The target is the phosphate-specific transport system accessory protein PhoU, from Pseudomonadota.

Target sequence: MRFQLDELMSQINNSLILMSSACEESLTNAFEAFKSHDKEKALSIYRKDYDLNSKAREIESLCIKTLLRQQPVAHDMLVVSATLKLVSDVERIGTQAIAIAEIITHFDFNYKGDDILLIEKMSEEAIEMVKKSIDSFVNKDGTLAANVIKHDTVVDKYFFTIKDTLIHEIKSSEKDASYSLDLLMIAKYLERIGDHSCNVARCTQYMLTGKLTGQE

Starting binder sequence: MRRRRRIEQRVENKERRNELRQKAIFLFLDRLVAARASGNASPSTLSAILEVLRAIKKKVDKIQ

Structure prediction before any mutation:
């Protein structure tokens, strides 16, 4: 029993690290493709969506098997349960990153302005939240998790500012509406990435305390 | 416009599937915790909990 539980938990942990690393890479590469106007790089990111979905199902199955067959207790129960919850949010971050990449493949990079700068700053904040949320879980760092949750207001403020800017652009016909709508979609997906990063950090808090906090 | 609608539809379909799957997982965890706390974690009870989860996940996986 003990050897089988340790083996399964090690397998879950290794698979989670690989999935999380691939998720971070997809998001970071999408942002670099946006900054460098590299549509080929954006197109290549699309392929990794299949790997993330498949890995998520694998980890879920391992977690459920472990919970039912090994009946872990105390901290081991919390680790497996928290991992099962966390996989959903990591998969969702990946989904948003892939959607951003697909928008980039057809994005009109000929326009310039403060709207691009705002998207870049929002992207930097969202990526940092993703990295810190995952680090909090891997390192069992409750203080880092709490800081990630508090920092979501920064991403939200960028979103509101960008949304207002883009609505004005559309109403005034300053730029092609298709361009402004593409940026608005990117901003929406970045805001969702921030939300999911908070949920990842809440999974860390659950793992450490056994208590569910303000997800919904 | 047609490209953005396709992207959004794919994302929304994935989000709906993920949301339903997550609800099934939370229900599974709640029932498992309740069964263990009440001493009703027999193999037949755990099997019944698993079958409900499998049925929901199978329906979710058919959503495209």
């Amino acid at each position: 029993m003990r050897f089988q539980l340790d083996e399964l938990m090690s397998q879950i942990n290794n698979s989670l690290i690989l999935m999380s690393s691939a998720c971070e890479e997809s998001l970071t590469n999408a942002f670099e493709a946006f900054k460098s106007h590299d549509k080929e790089k954006a197109l290549s990111i699309y392929r990794k969506d299949y790997d993330l979905n498949s890995k998520a199902r694998e980890i879920e199955s391992l977690c459920i098997k472990t919970l039912l067959r090994q009946q872990p207790v105390a901290h081991d129960m919390l680790v497996v349960s928290a991992t099962l919850k966390l996989v959903s949010d990591v998969e969702r971050i990946g989904t948003q990153a892939i959607a951003i990449a697909e928008i980039i493949t057809h994005f009109d990079f000929n326009y310039k302005g403060d709207d691009i700068l705002l998207i870049e700053k929002m992207s930097e904040e969202a990526i940092e939240m993703v990295k810190k949320s995952i680090d909090s879980f891997v390192n069992k760092d409750g203080t880092l998790a709490a800081n990630v949750i508090k920092h979501d207001t920064v991403v939200d403020k960028y979103f509101f500012t960008i949304k207002d800017t883009l609505i004005h652009e559309i109403k005034s016909s300053e730029k092609d509406a298709s361009y402004s709508l593409d940026l608005l979609m990117i901003a929406k997906y970045l805001e969702r990435i921030g939300d999911h990063s908070c949920n990842v950090a809440r999974c860390t808090q659950y793992m450490l305390t056994g208590k569910l906090t303000g997800q919904e | 416009m047609r490209r953005r609608r396709r992207i959004e539809q794919r994302v929304e379909n994935k989000e709906r599937r993920n949301e339903l799957r997550q609800k099934a997982i939370f229900l599974f965890l709640d029932r498992l915790v309740a069964a263990r706390a009440s001493g009703n974690a027999s193999p037949s009870t755990l099997s019944a909990i698993l079958e409900v989860l499998r049925a929901i996940k199978k329906k979710v996986d058919k959503i495209q």

Every structure and every binding outcome here is computed from modelled complexes of the two proteins; none is measured.

## Trial 1: I7L + E15Q + Q22Y

I was wondering whether you might tell me if I7L + E15Q + Q22Y makes the starting design, our first reference, a weaker binder of the target.

Prediction: Yes, a much weaker binder. All three swaps sit on the binder's helix 1. In the reference, Ile7 packs against target Ala99, Glu102, Ile103 and Met185. Glu15 forms a salt bridge with target Arg92 and a hydrogen bond with Gln96, while Gln22 makes only light contact around Lys85 and Arg92. The new design has no reliable modelled pose, so its contacts can't be read. One likely factor is that neutral Gln15 cannot keep the charge pairing with Arg92, but the swaps come together and none can be singled out.

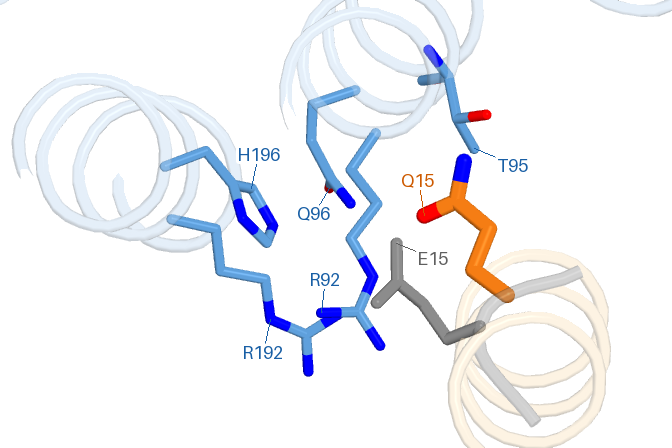
E15Q laid onto the reference's pose, near target Arg92 and Gln96, with the old side chain gray, the new one orange and the target's residues blue. Only one of the repeated predictions is pictured each time, with dashes for its possible hydrogen bonds; the text counts only contacts that most of the models share.

## Trial 2: R10N + I25Y + L53Y

True or false: compared with the reference, R10N + I25Y + L53Y changes binding to the target very little.

Prediction: False; binding deteriorates badly. On helix 1, Arg10 holds a salt bridge with target Glu102, and Ile25 packs against Glu60 and Leu84. On helix 2, Leu53 packs against Ile64. Again the model settles on no dependable pose. Asparagine has no charge to offer Glu102, which may contribute, though the two tyrosines arrive at the same time.

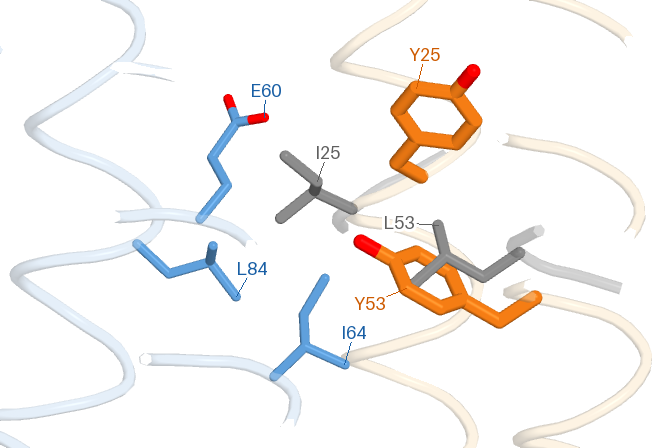
I25Y and L53Y laid onto the reference's pose, near target Glu60, Ile64 and Leu84.

## Trial 3: I25V + R36E + L46T

Verdict on I25V + R36E + L46T?

Prediction: Strongly detrimental. Arg36, near the end of helix 1, reaches a target loop, where its side chain hydrogen-bonds to the backbone of Gln71 and Pro72. Leu46, on helix 2, packs against target Leu68, and Ile25 against Glu60 and Leu84. No trustworthy pose emerges for the new design. Threonine is smaller and more polar than leucine, so it probably suits Leu68 less well, but the trial can't separate that from the charge reversal at position 36.

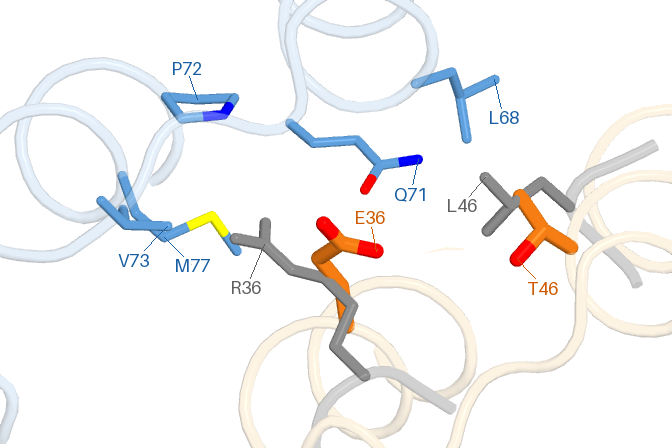
R36E and L46T laid onto the reference's pose, near target Leu68, Gln71 and Pro72.

## Trial 4: I25F + L32W + R36Q

Is I25F + L32W + R36Q likely to strengthen binding?

Prediction: No, it probably weakens it a great deal. This time the contacts are readable. Phe25 keeps target Glu60 and Leu84 and adds Ile64. Trp32 keeps Leu67 and adds Gln71 and Met77. Gln36, however, only grazes Gln71 and Val73, losing Arg36's hydrogen bonds to the loop backbone. That loss may matter, since the two larger aromatic side chains gain contacts and the design still falls well behind.

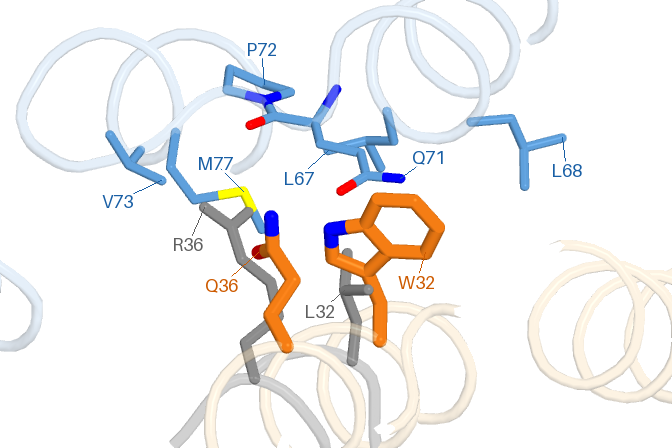
L32W and R36Q near target Leu67, Gln71, Pro72 and Met77.

## Trial 5: K14M + E19D + K57R

Can you tell me, please, whether binding to the target gets worse or better with the K14M + E19D + K57R variant?

Prediction: Worse, most likely. Lys14, on helix 1, pairs with target Asp49 and packs against Thr95; Met14 keeps only Thr95. Asp19 gains a salt bridge with Arg92, which Glu19 hardly touches. Arg57, on helix 2, stays as loosely placed as Lys57. Elsewhere, binder Arg3 loses its salt bridge with target Asp182, and Arg4 its hydrogen bonds at Ser178. Uncharged methionine cannot answer Asp49, a plausible part of the cost.

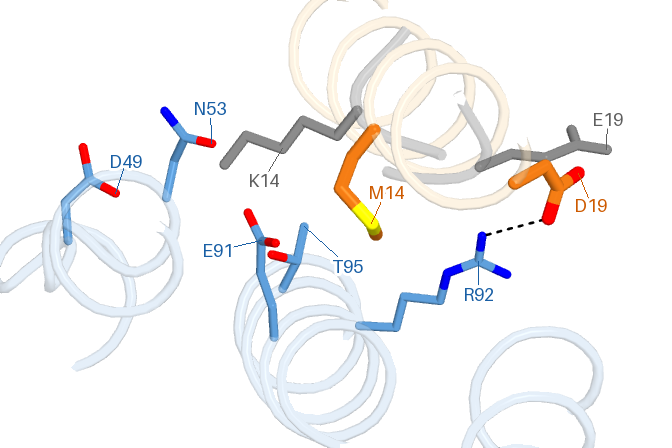
K14M and E19D near target Asp49, Arg92 and Thr95.

## Trial 6: R3G + F26G + L46Y

I was wondering whether you might tell me if R3G + F26G + L46Y makes this binder a weaker binder of the target.

Prediction: Yes, much weaker. In the reference, Arg3 packs against target His106 and pairs with Asp182, Phe26 packs against Lys85, and Leu46 packs against Leu68. The new design yields no pose worth reading. Glycine has no side chain to replace either Arg3 or Phe26, so both contacts must go; how much Tyr46 adds to the damage is unknown.

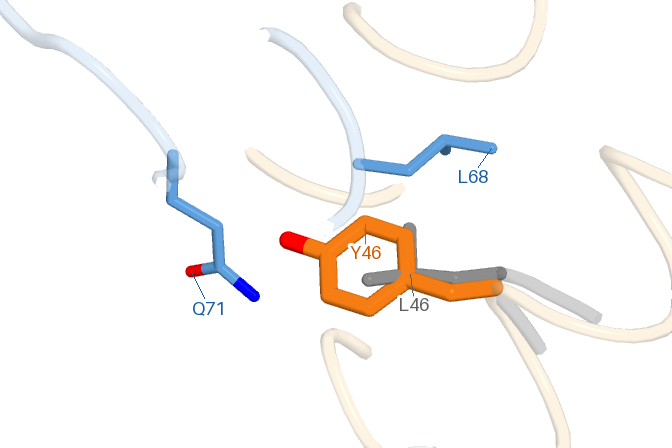
L46Y laid onto the reference's pose, near target Leu68 and Gln71.

## Trial 7: E19W + R21Y + I25S

True or false: compared with the reference, E19W + R21Y + I25S changes binding to the target very little.

Prediction: False; binding deteriorates sharply. The binder adopts a different pose. Trp19 leaves the neighbourhood of target Arg92 and packs against Arg202, Leu212 and Gln215. Tyr21 finds no steady partner, where Arg21 had packed against Arg57, and Ser25 only brushes Lys85. A large aromatic side chain in place of a charged one may favor the new placement, but the contacts don't show which swap moves the binder.

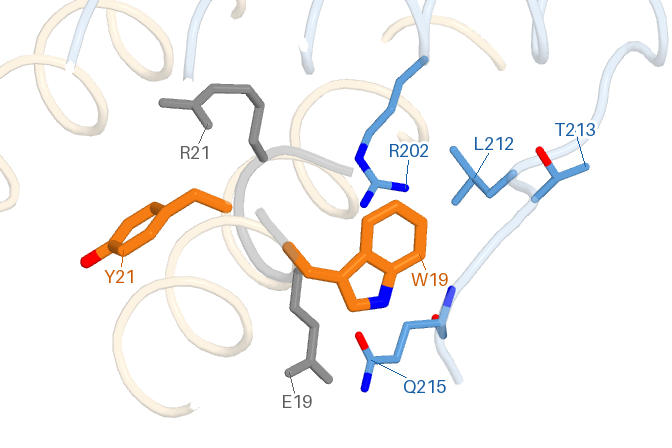
E19W and R21Y in the new pose, with the old binder laid onto it, near target Arg202, Leu212 and Gln215.

## Trial 8: N18L + Q22E + S47A

Verdict on N18L + Q22E + S47A?

Prediction: Beneficial. Asn18 gives up hydrogen bonds to target Ser88, Glu91 and Arg92; Leu18 packs against Glu91 and Arg92 instead. Glu22 gains a salt bridge with Arg92 and a hydrogen bond to Ser88, where Gln22 made only light contact. Position 47, on helix 2, touches nothing steadily before or after. The negative charge of Glu22 suits Arg92, a likely help, though the gain belongs to the trio. All three swaps carry forward in the new reference.

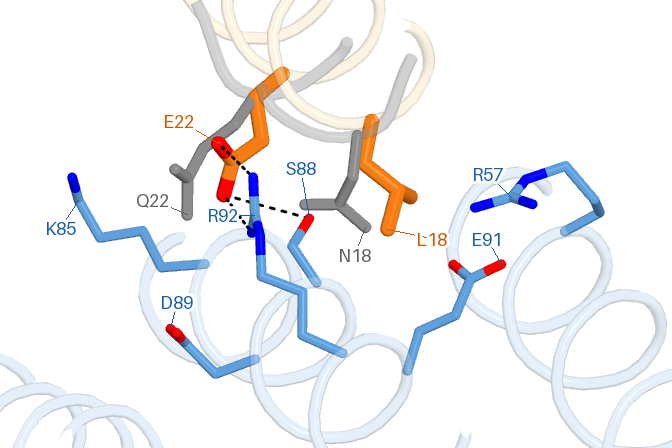
N18L and Q22E near target Ser88, Glu91 and Arg92.

## Trial 9: R4W + I25S + K57Y

Is R4W + I25S + K57Y likely to strengthen binding?

Prediction: Yes, likely. Arg4, near the start of helix 1, has a salt bridge with target Asp182 and hydrogen bonds at Ser178. Trp4 trades these for packing against Ser178, Leu181, Asp182 and Met185, plus a hydrogen bond to Asp182. Tyr57 packs against Ile64, which Lys57 barely reached. Ser25 loses Ile25's contacts with Glu60 and Leu84, evidently a bearable loss in this company. Tryptophan's broad, largely nonpolar side chain probably suits Leu181 and Met185. These three swaps join the previous three in the reference.

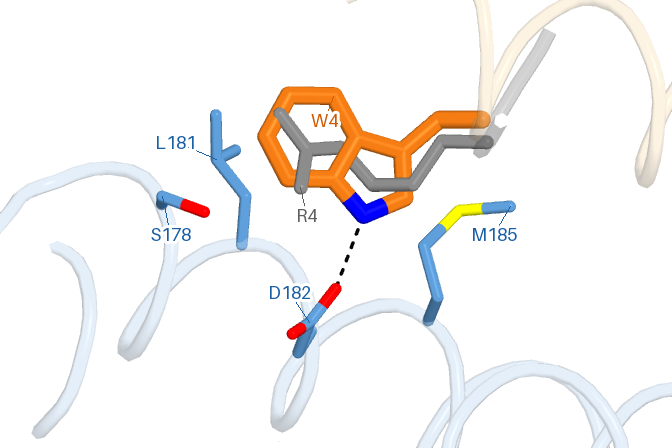
R4W near target Ser178, Leu181, Asp182 and Met185.

## Trial 10: Q9R + L29M + L50K

Can you tell me, please, whether binding to the target gets worse or better with the Q9R + L29M + L50K variant?

Prediction: Worse, most likely. Position 9 has no steady target contact either way. Met29 keeps Leu29's packing against target Leu67 and Met77 and adds Ser81. Lys50, on helix 2, still packs against Leu68, though a charged side chain is a doubtful match for leucine. Hydrogen bonds from binder Glu15 to Gln96 and from Glu22 to Ser88 disappear. The contacts explain the result only in part.

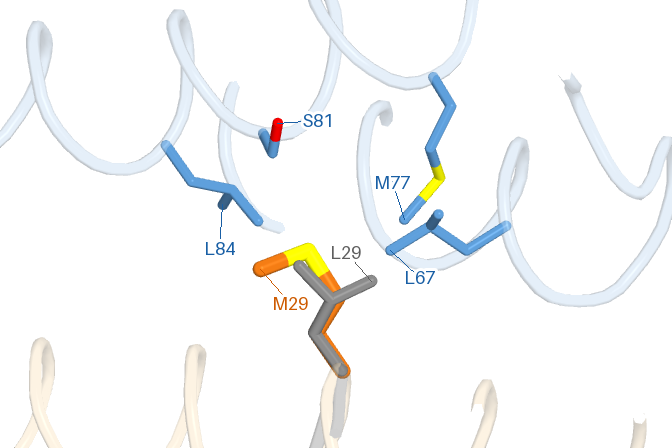
L29M near target Leu67, Met77 and Ser81.

## Trial 11: R10P + V11I + R21V

I was wondering whether you might tell me if R10P + V11I + R21V makes this binder a weaker binder of the target.

Prediction: Yes, a far weaker one. In the reference, Arg10 pairs with target Glu102, Val11 packs against Thr95 and Tyr189, and Arg21 pairs with Glu60 while lying near the like-charged Arg57. The model offers no credible pose for the new design. Proline is disruptive inside a helix, so R10P is a natural suspect, but the other two swaps can't be cleared.

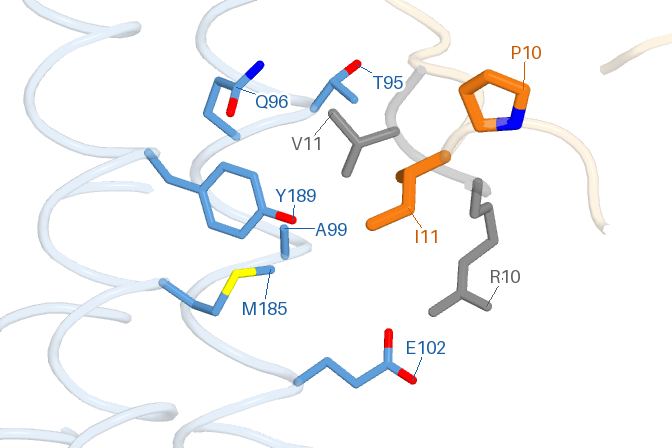
R10P and V11I laid onto the reference's pose, near target Thr95, Glu102 and Tyr189.

## Trial 12: R3M + L29A + R36Y

True or false: compared with the reference, R3M + L29A + R36Y changes binding to the target very little.

Prediction: False; binding deteriorates greatly. Met3 still packs against target His106 but loses the salt bridge with Asp182. Ala29 barely reaches Leu67 and drops Met77. Tyr36 keeps what Arg36 has: hydrogen bonds to the backbone of Leu67 and Leu68, and packing against Gln71. The losses at positions 3 and 29 are therefore the more visible ones, and alanine is probably too small to fill leucine's place.

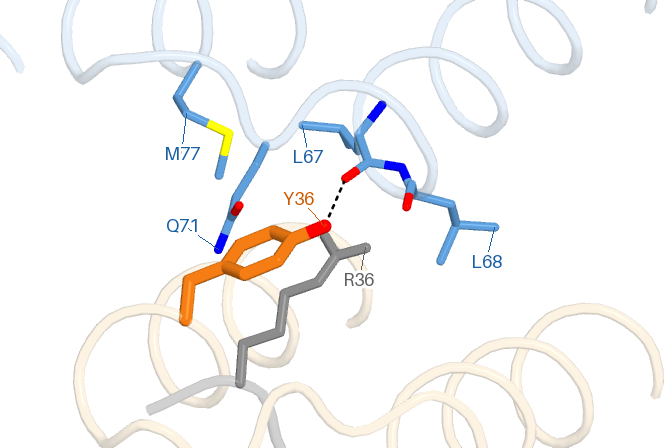
R36Y near target Leu67, Leu68 and Gln71.

## Trial 13: W4F + L18W + L46I

Verdict on W4F + L18W + L46I?

Prediction: Severely detrimental. The pose shifts, and Phe4 loses every steady contact that Trp4 makes with Ser178, Leu181, Asp182 and Met185. Trp18 keeps target Glu91 and Arg92, adding Thr95 and a hydrogen bond to Glu91. Ile46 loses an already faint touch on Leu68. Phenylalanine is smaller than tryptophan and its side chain cannot hydrogen-bond to Asp182, which may be part of the trouble.

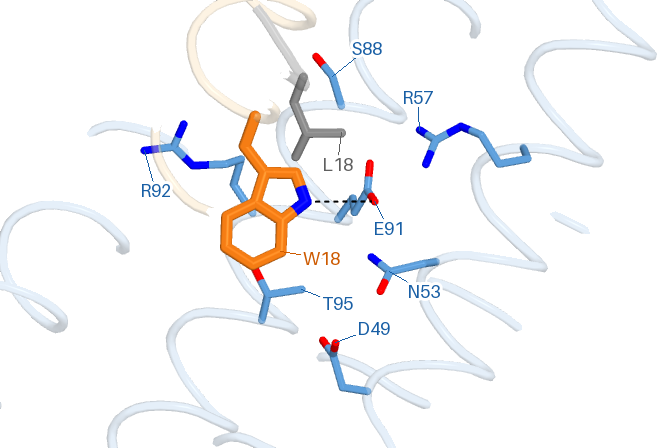
L18W near target Glu91, Arg92 and Thr95.

## Trial 14: F28Y + L29A + Y57F

Is F28Y + L29A + Y57F likely to strengthen binding?

Prediction: No, it probably weakens it substantially. Phe28 packs against target Ile64, Leu67 and Leu68; Tyr28 keeps only Ile64. Ala29 barely touches Leu67 and Met77, while Phe57 still packs against Ile64. Binder Glu15 also loses its salt bridge with Arg92. The likeliest reading is that less nonpolar surface is buried around Leu67, with positions 28 and 29 sharing the blame.

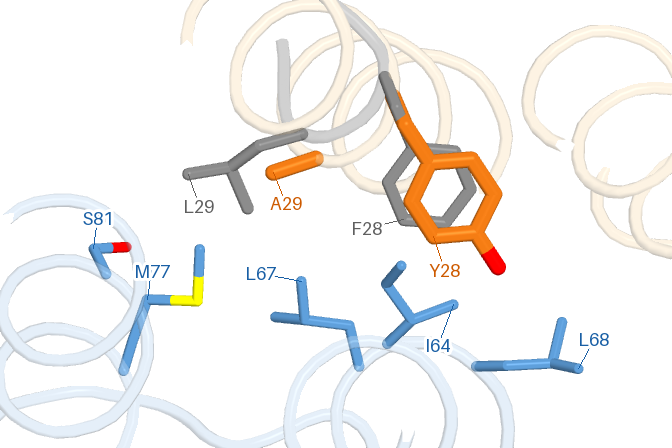
F28Y and L29A near target Ile64, Leu67, Leu68 and Met77.

## Trial 15: R3S + E8Q + E22D

Can you tell me, please, whether binding to the target gets worse or better with the R3S + E8Q + E22D variant?

Prediction: Worse, most likely. Ser3 keeps target His106 but not the salt bridge with Asp182. Gln8 loses Glu8's salt bridge with Lys188 and its hydrogen bond to Tyr189, packing against Met185 instead. Asp22 retains the salt bridges with Lys85 and Arg92, but now lies near the like-charged Asp89. The pose shifts, and Trp4 loses Ser178 and Asp182. Two neutral side chains replacing charged ones probably cost something here.

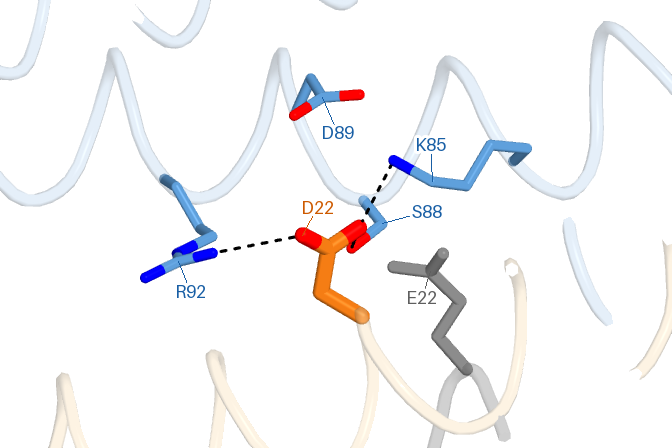
E22D near target Lys85, Ser88, Asp89 and Arg92.

## Trial 16: R10Y + E15D + L32F

I was wondering whether you might tell me if R10Y + E15D + L32F makes this binder a weaker binder of the target.

Prediction: Yes, very much weaker. Tyr10 gives up the salt bridge with target Glu102 and only skims Thr95 and Ile98. Asp15, one carbon shorter than glutamate, keeps the salt bridge with Arg92 but loses packing there and the hydrogen bond to Gln96. Phe32 holds Leu67 and adds Met77. The missing positive charge opposite Glu102 is a reasonable suspect, not a proven one.

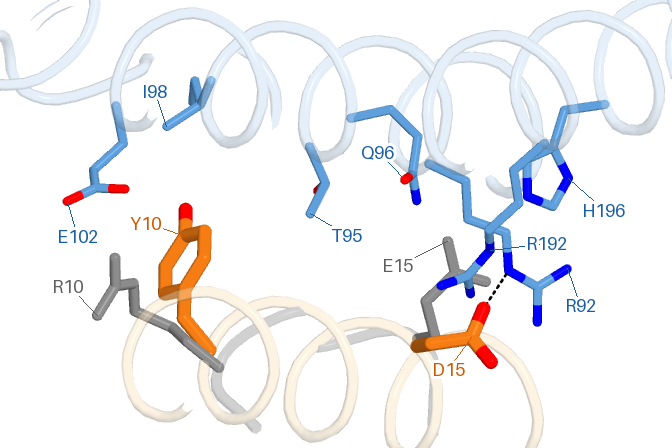
R10Y and E15D near target Arg92, Gln96, Ile98 and Glu102.

## Trial 17: E8K + V11I + E19F

True or false: compared with the reference, E8K + V11I + E19F changes binding to the target very little.

Prediction: False; binding deteriorates heavily. The binder takes up a different pose. Lys8 loses Glu8's contacts with target Lys188 and Tyr189 and just grazes Glu102. Ile11 packs against Tyr46, Ala99 and Glu102 instead of Thr95 and Tyr189. Phe19 touches Arg92 as lightly as Glu19 does. Lysine at position 8 would repel Lys188 in the old pose, which may help explain the move.

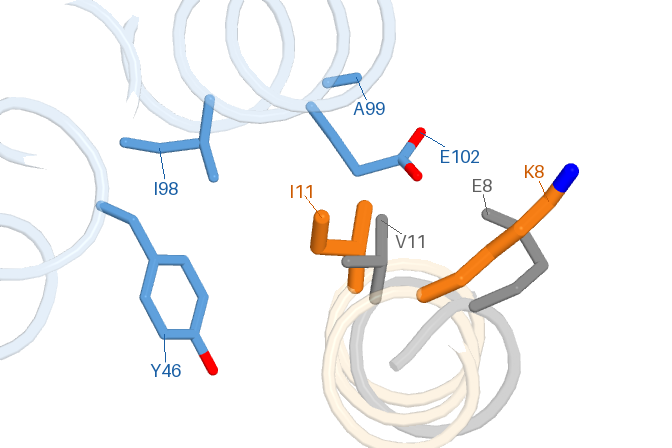
E8K and V11I in the new pose, with the old binder laid onto it, near target Tyr46, Ala99 and Glu102.

## The final design

The best predicted design is the one from Trial 9, carrying N18L + Q22E + S47A + R4W + I25S + K57Y. It is predicted to bind better than the starting design.

Final binder sequence: MRRWRRIEQRVENKERRLELREKASFLFLDRLVAARASGNASPSTLAAILEVLRAIYKKVDKIQ

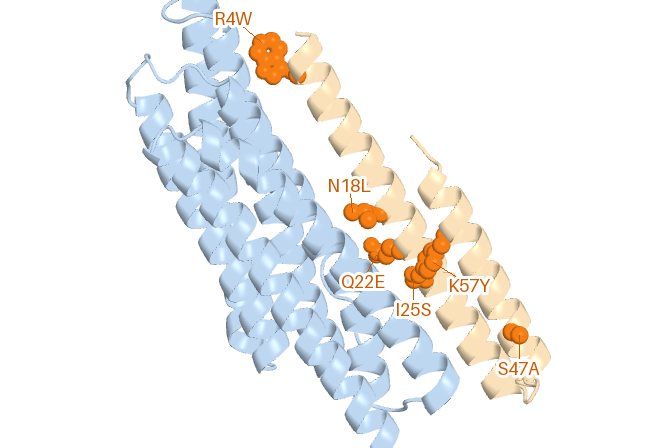
The whole final complex, target pale blue and binder pale orange, with the side chains that differ from the start as orange spheres.

## What this target wants from a binder

The predictions favor a helix 1 whose charges answer the target's. Arg3 faces Asp182, Arg10 faces Glu102, Glu8 faces Lys188, and Glu15 and Glu22 face Arg92. Every trial that removes the charge at 3, 8 or 10 falls behind, as do both swaps at 15, though always alongside other swaps. Lys14 opposite Asp49 fits the same pattern from a single trial.

Between these charges, the predictions favor nonpolar bulk: Trp4 by Leu181 and Met185, and Phe28, Leu29 and Leu32 around Ile64, Leu67 and Met77. Alanine at 29 is best avoided; larger aromatics at 32 gain contacts without a better result. On helix 2, Leu50, Leu53 and Tyr57 add support at Leu68 and Ile64. Position 25 tolerates serine in the best design, so its contacts look dispensable there.

Also best avoided are proline within helix 1 and charge reversal at 8 or 36. Since the swaps always come in threes, each of these lessons is a lead to test singly, not a settled rule.